# Fitting a minibinder to purine nucleoside phosphorylase

A tryptophan sits beside an arginine on a helix of bacterial purine nucleoside phosphorylase, presenting a broad aromatic face next to a positive charge. A helical minibinder of 93 residues is modelled against this site. All structures and outcomes here are computed rather than measured, with each edit judged by how a predictive model rates the interface.

Target sequence: MHDWHWHDWHGMSYLTCSLLHGFEHGFFTRQFAPRQPADLTLTLAPQARPLHVKQVHGNRVLSTTEVWAAATTAADESGLPQADGGVTTGALEAAWVCSADCVPALIADVATGQVAAVHAGWRGTALEIVPVAIARLQEQGSQLADLRVALGPAIAGEVYQVSTTVAAAVGATVLPEFAERGYAPSADPKPQDPSRDAPEPTGTRLPAESIEAVLEALWTLPTPPLHPDPQPGRVRLDVRRVNQLQLLNLGLLPEQVAIAPYCTFQTPEHFFSYRRERLKQVQWSGIVSH

Starting binder sequence: MSEKDKVFEKLAKALKEFLIENGFGDKVPKVLFIASVLYYDPDEEYDMYLDSLDDEEFFQFIVNLFIEVMSAKGIRDPELYEKFRKRMREVAQ

A model of the two together, with the target as the first chain:
Amino acid sequence: MHDWHWHDWHGMSYLTCSLLHGFEHGFFTRQFAPRQPADLTLTLAPQARPLHVKQVHGNRVLSTTEVWAAATTAADESGLPQADGGVTTGALEAAWVCSADCVPALIADVATGQVAAVHAGWRGTALEIVPVAIARLQEQGSQLADLRVALGPAIAGEVYQVSTTVAAAVGATVLPEFAERGYAPSADPKPQDPSRDAPEPTGTRLPAESIEAVLEALWTLPTPPLHPDPQPGRVRLDVRRVNQLQLLNLGLLPEQVAIAPYCTFQTPEHFFSYRRERLKQVQWSGIVSH
Amino acid sequence: MSEKDKVFEKLAKALKEFLIENGFGDKVPKVLFIASVLYYDPDEEYDMYLDSLDDEEFFQFIVNLFIEVMSAKGIRDPELYEKFRKRMREVAQ
């Protein structure tokens, strides 16, 4: 049970989460466009050094040390290293990500004062980027009990239509039997239907029955990360719920994870939404280390 | 099947062979499933992005995608990744 608070800054609104109390942070809105992390950091903590990355929908999470070393080597602002998250290594470092429907995750370690900002779309979620960010914090001495994770405004599961194939790939990450053992075991190696031919190249296209099995398992979860869609071959996916489940499976307690009660698609007054507008306009979310 | 899709399938076949050769045959189905879904995204936005990549950019995109999937599935070895990059380059030639 975590409170989300709107703050006014010169007539512009940004959002904070009580779970991250004690850390300067914000899920900023479209009203701040076209401001960039350097300007937004001045709003949160004028002495903090900003960090952001060139987001590519992968699962790389870089430390502030790694980002700043790479930028110095390139000597080029447009040469930011490719990643989808940052973790801090020192005090007064501001980690930033941008989004327009994908999940912005802000992570704080209340014992070490280190933080992370993560961009988790469906691709990054299928690649388990938030657990990757936590592993990077643990390499620095963080313990799971000390972590607080706020999953910010994103496209809501009730409106986020995806293919059943995408939902299966993302959802399989929270189903231990699919995540640990591989998807299609060779227990029955021979074909049972002589008219069936496997694709020659790699067989990378999966049978519909395997996708259906994953979806059926997802539907049996408490508070499934799915909603029905009337279009055949489609389902609606709750990416924030999947990220929450990944964190619970990792060993975080429910009270260590907060989900913003806002849909970027359904709240145009505050958020850009790529699904709604098909434009590359974004909002920023950031958090400052101690 | 587009030219880019043909390159993906050729490199995915090489990924399968590489995983088997290096003792990760048990991970092949999961790795290929996730990699295939991530590449064949039905979203028009991603199709337009991939169409904008030149051959070298596209090759690097696919190789990096495969490495990310391996990492997500517990295959985390920088020396193996360098061996993999070399193998993918040989296959692409």

Initially, the binder's second helix lays Phe33, Val37 and Leu38 across a largely nonpolar target surface that includes Trp122, Ala169 and Leu206. Its fourth helix gathers Glu68, Val69 and Ala72 around target Leu127. Each candidate edits the binder, working from the best design so far.

## Candidate 1

With arginine in place of Phe33, phenylalanine in place of Ile34, glutamate in place of Leu38 and leucine in place of Asp41, the design is predicted to bind far more weakly than the start. No reliable pose emerges. Phe33 and Leu38 originally cover nonpolar target residues, including Leu206 and Trp122 respectively, so burying charges there is a plausible cost.

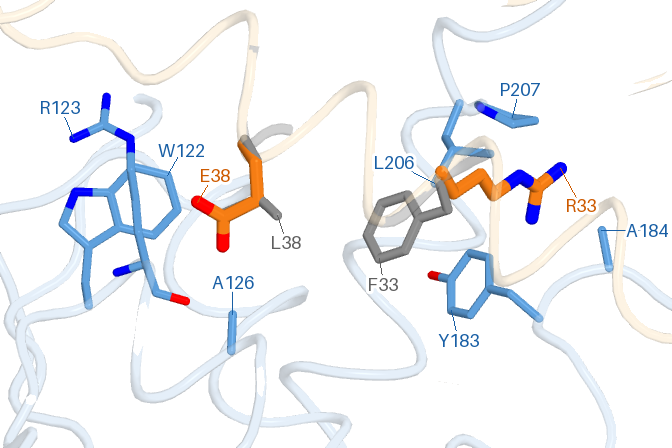
Arginine in place of Phe33 and glutamate in place of Leu38 are overlaid on the earlier pose, with old side chains gray, new ones orange and target residues, including Trp122, Arg123 and Leu206, blue. Only one of the repeated predictions is pictured each time, with dashes for its possible hydrogen bonds; the text follows the consensus of the predictions, so the two can differ.

## Candidate 2

Tyrosine in place of Phe33 is expected to reduce affinity. The ring still meets target Ala169, Tyr183 and Leu206 but leaves Ala168. Since only a hydroxyl is added, this patch probably accommodates a polar tip poorly.

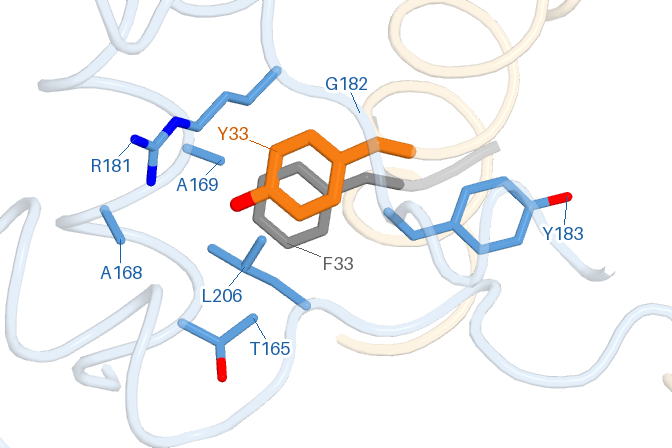
Tyrosine in place of Phe33 is shown with target Ala168, Ala169, Tyr183 and Leu206.

## Candidate 3

Tyrosine in place of Phe24, methionine in place of Tyr40 and glutamine in place of both Asn64 and Glu68 leave predicted affinity about the same. Met40 settles against target Thr204 and Leu206, without net benefit. Gln68 preserves the hydrogen bonding to target Asn59, suggesting that this position needs no charge. The starting design stays.

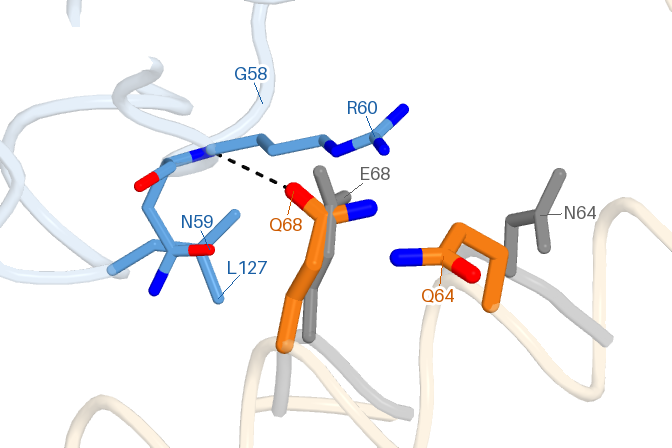
Glutamines in place of Glu68 and Asn64 appear with target Asn59, Arg60 and Leu127.

## Candidate 4

Isoleucine in place of Lys30, leucine in place of Phe33, tyrosine in place of Leu38 and alanine in place of Tyr46 are predicted to destabilize the complex greatly. The binder cannot be placed with confidence. Tyrosine may be too bulky for Leu38's seat among target Trp122, Arg123 and Leu127, while alanine is probably too short to replace Tyr46 against that arginine.

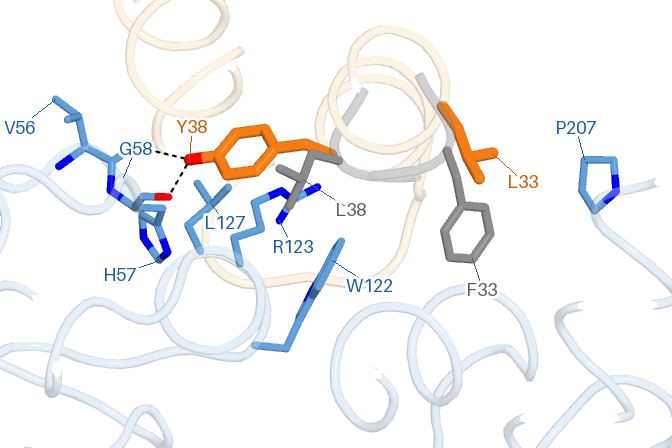
Tyrosine in place of Leu38 and leucine in place of Phe33 are drawn with target Trp122, Arg123 and Leu127.

## Candidate 5

A design with aspartate in place of Glu9, isoleucine in place of Phe33, valine in place of Leu38 and leucine in place of Val69 is far inferior by the score. Asp9 loses the hydrogen bond to target Thr202, Ile33 retains only target Leu206, and Val38 no longer reaches target Trp122. Each edit conserves chemical class, so reach and shape appear to matter too.

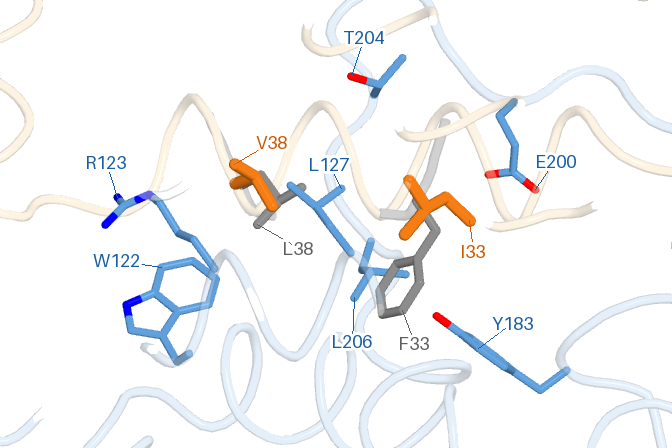
Isoleucine in place of Phe33 and valine in place of Leu38 appear with target Trp122, Arg123 and Leu206.

## Candidate 6

Leucine in place of Lys30, glutamine in place of Val37, tryptophan in place of Glu45 and asparagine in place of Glu68 are expected to reduce affinity sharply. Without a trustworthy pose, only the old contacts offer clues. A polar amide may suit target Trp122 and Val166 less well than Val37 does, and the shorter Asn68 may fail to reach the backbone of target Asn59.

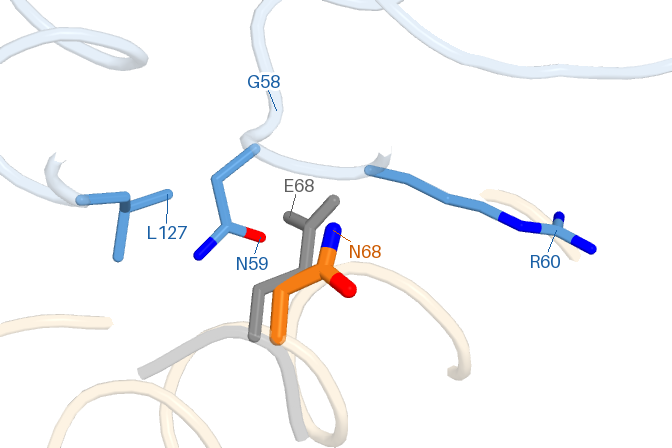
Asparagine in place of Glu68 is shown with target Gly58, Asn59 and Leu127.

## Candidate 7

With glutamate in place of Asp41, the design is predicted to bind more tightly. From the loop after the binder's second helix, aspartate only grazes target Trp122 and Arg123. Glutamate rests against target Trp122 and Val166 and forms a hydrogen bond to Ser163. Its extra methylene probably supplies both nonpolar surface and reach. The edit is carried forward.

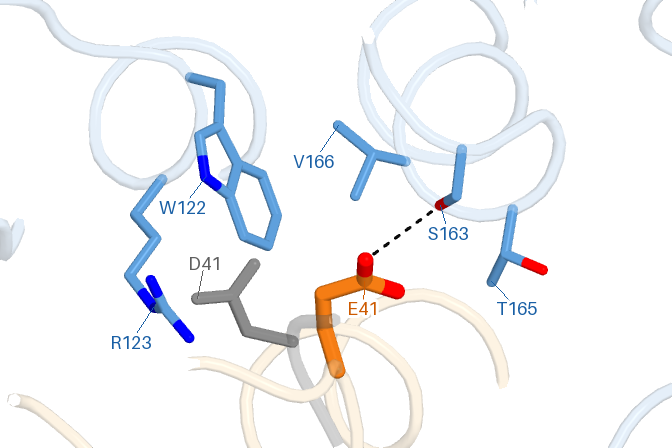
Glutamate in place of Asp41 is shown with target Trp122, Ser163 and Val166.

## Candidate 8

Leucine in place of Met1, glutamine in place of Asp43 and phenylalanine in place of both Asp26 and Val69 are predicted to destabilize the complex severely. Positions 1 and 26 make little or no contact, but neutral Gln43 gives up a salt bridge to target Arg123. Phe69 stays on target Leu127 as the binder shifts and its Glu68 leaves that leucine. Lost charge pairing and added bulk could both contribute.

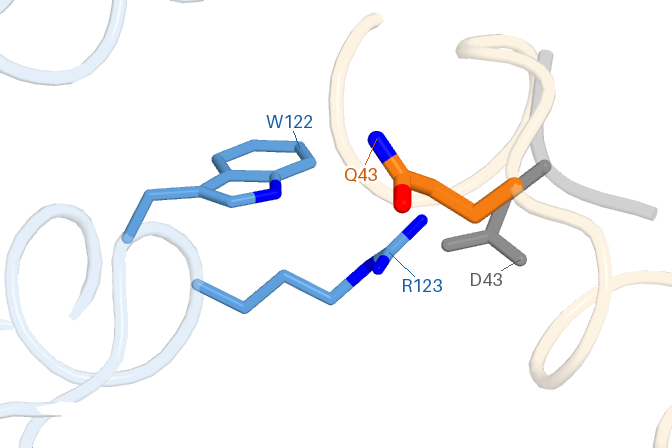
Glutamine in place of Asp43 appears with target Trp122 and Arg123.

## Candidate 9

Arginine in place of both Phe33 and Ser36, aspartate in place of Glu41 and methionine in place of Tyr46 make the design inferior by the score. In a shifted pose, Arg33 keeps only target Tyr183, and Arg36 loses serine's hydrogen bond to the backbone of target Thr204. Asp41 gains a salt bridge to target Arg123, which apparently cannot offset the lost packing.

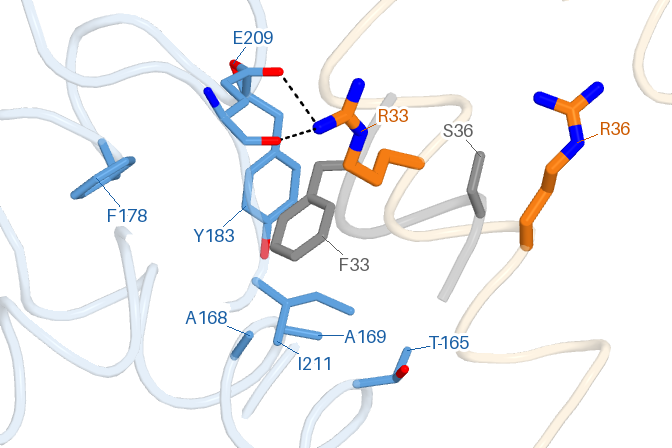
Arginines in place of Phe33 and Ser36 are drawn with target Ala169, Tyr183 and Glu209.

## Candidate 10

Serine in place of Asp26 leaves expected affinity essentially unchanged. Neither side chain holds a lasting contact with the target from this spot on the second helix, and the edit is set aside.

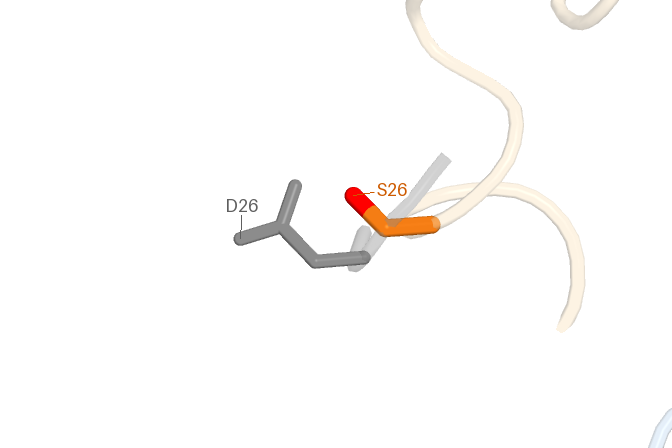
Serine in place of Asp26 is shown with no target residue near enough to draw.

## Candidate 11

With lysine in place of Glu9, leucine in place of both Phe33 and Val37, and aspartate in place of Glu41, the design is predicted to bind about as tightly as the best design so far. The binder moves, bringing Leu33 to target Phe178 and Leu37 onto target Ala168, Ala169 and Leu206, the patch Phe33 vacates. This repacking may balance contacts lost at positions 9 and 41. None of these edits is kept.

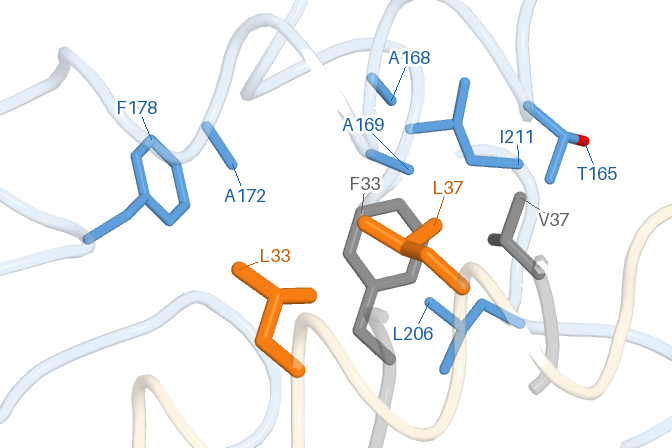
Leucines in place of Phe33 and Val37 appear with target Ala169, Phe178 and Leu206.

## Candidate 12

Arginine in place of Ala72 is expected to reduce affinity greatly. It stays against target Leu127 and adds a salt bridge to target Glu128, while binder Glu68 loses its packing against target Gly58 and its backbone hydrogen bond to Asn59. The long, charged side chain may unsettle the fourth helix, though the contacts do not explain so large a loss.

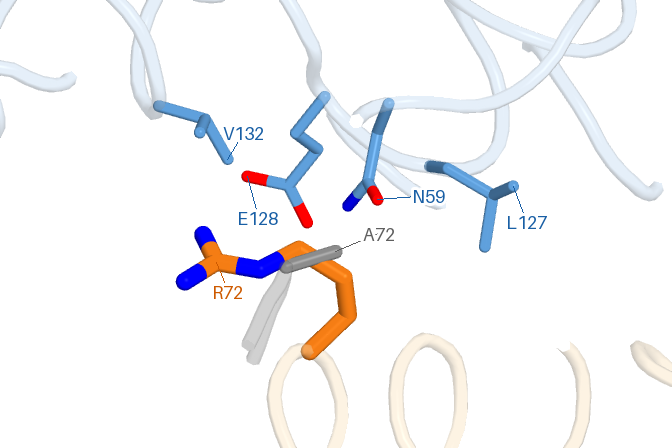
Arginine in place of Ala72 is shown with target Asn59, Leu127 and Glu128.

## Candidate 13

Tyrosine in place of Phe24, serine in place of Asp26, glutamate in place of Met48 and glutamine in place of Asn64 are together predicted to stabilize the complex. Gln64 now lies against target Arg60, and Glu48, on the third helix, brushes target Lys280, where opposite charges may help. Tyr24 and Ser26 stay clear of the target. Elsewhere, binder Lys30 gains a hydrogen bond to the backbone of target Ala179, while binder Lys73 loses its salt bridge to target Glu128.

Only Glu48 is absent from the earlier neutral candidates, but it is not tested alone, so the credit stays with the group. All four edits are carried forward.

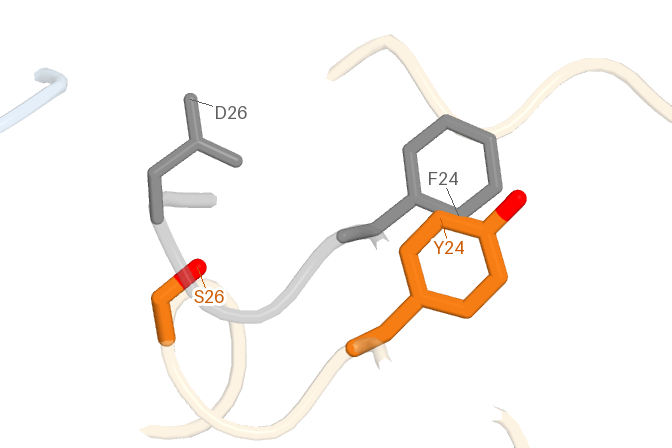
Serine in place of Asp26 and tyrosine in place of Phe24 are shown with no target residue near enough to draw.

## Candidate 14

With threonine in place of Lys16, leucine in place of Phe33, serine in place of Glu45 and phenylalanine in place of Val69, the design is predicted to bind much more weakly. The pose changes, Leu33 only skims the patch around target Leu206, and Ser45 loses glutamate's contacts with target Tyr274 and Lys280. Unlike candidate 11, this design has no Leu37 to fill in for the ring, which may account for part of the difference.

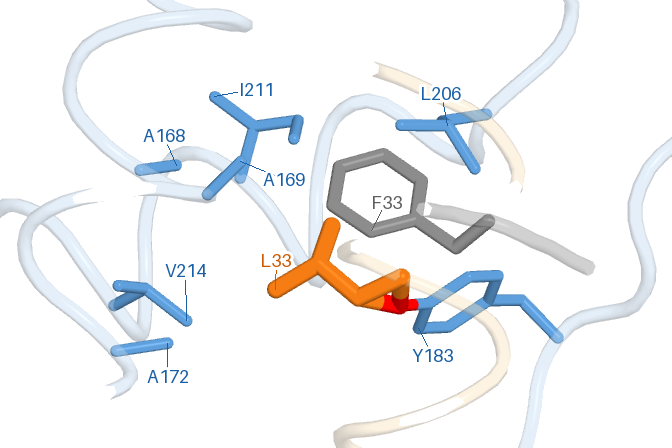
Leucine in place of Phe33 appears with target Ala168, Ala169 and Leu206.

## Candidate 15

Valine in place of Ala72 is roughly equivalent by the score and is not adopted. It touches target Leu127 and Glu128, and the binder shifts. Binder Val69 leaves target Leu127, while binder Tyr46 and Tyr49 reach target His57 and Val56, perhaps an even trade. Binder Glu68 again loses its backbone hydrogen bond to target Asn59, so that loss alone is unlikely to explain candidate 12.

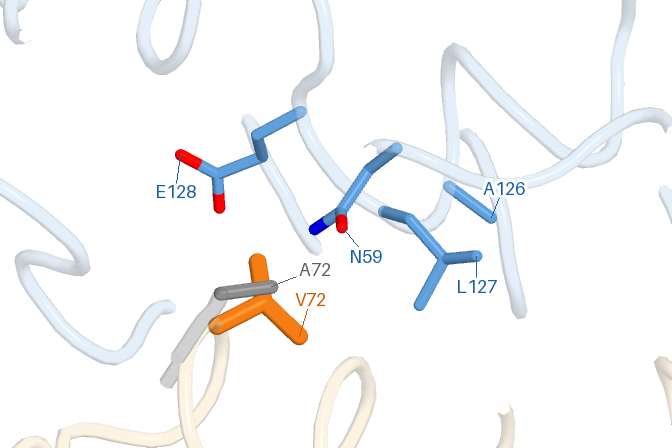
Valine in place of Ala72 is shown with target Asn59, Leu127 and Glu128.

## What the target wants from a binder

The best design overall is candidate 13, which carries Tyr24, Ser26, Glu41, Glu48 and Gln64 and is predicted to bind far more tightly than the start, with a confidently modelled interface.

Final binder sequence: MSEKDKVFEKLAKALKEFLIENGYGSKVPKVLFIASVLYYEPDEEYDEYLDSLDDEEFFQFIVQLFIEVMSAKGIRDPELYEKFRKRMREVAQ

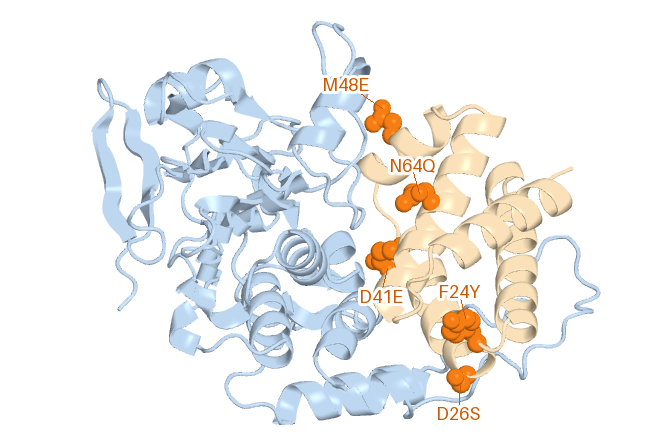
The whole final complex shows the target in pale blue and the binder in pale orange, with side chains that differ from the start as orange spheres.

The predictions favor a nonpolar face on the binder's second helix, with Phe33 over target Ala169 and Leu206, and Val37 and Leu38 against target Trp122. In the following loop they favor glutamate at position 41, long enough to lie against that tryptophan and reach target Ser163. This is the only gain traced to a single edit.

Around target Leu127, they favor compact side chains at binder positions 69 and 72, with glutamate or glutamine at 68 to hydrogen bond with target Asn59. The preferred rim is polar, pairing binder Asp43 with target Arg123, binder Glu45 and Glu48 with target Lys280, and binder Gln64 with target Arg60, although this evidence comes from grouped edits.

Single edits argue against tyrosine at binder position 33 and arginine at 72. Grouped edits suggest also avoiding charged or polar side chains at 33, 37 and 38, and phenylalanine at 69. Overall, the predictions favor preserving the close nonpolar fit over adding a salt bridge that disturbs it.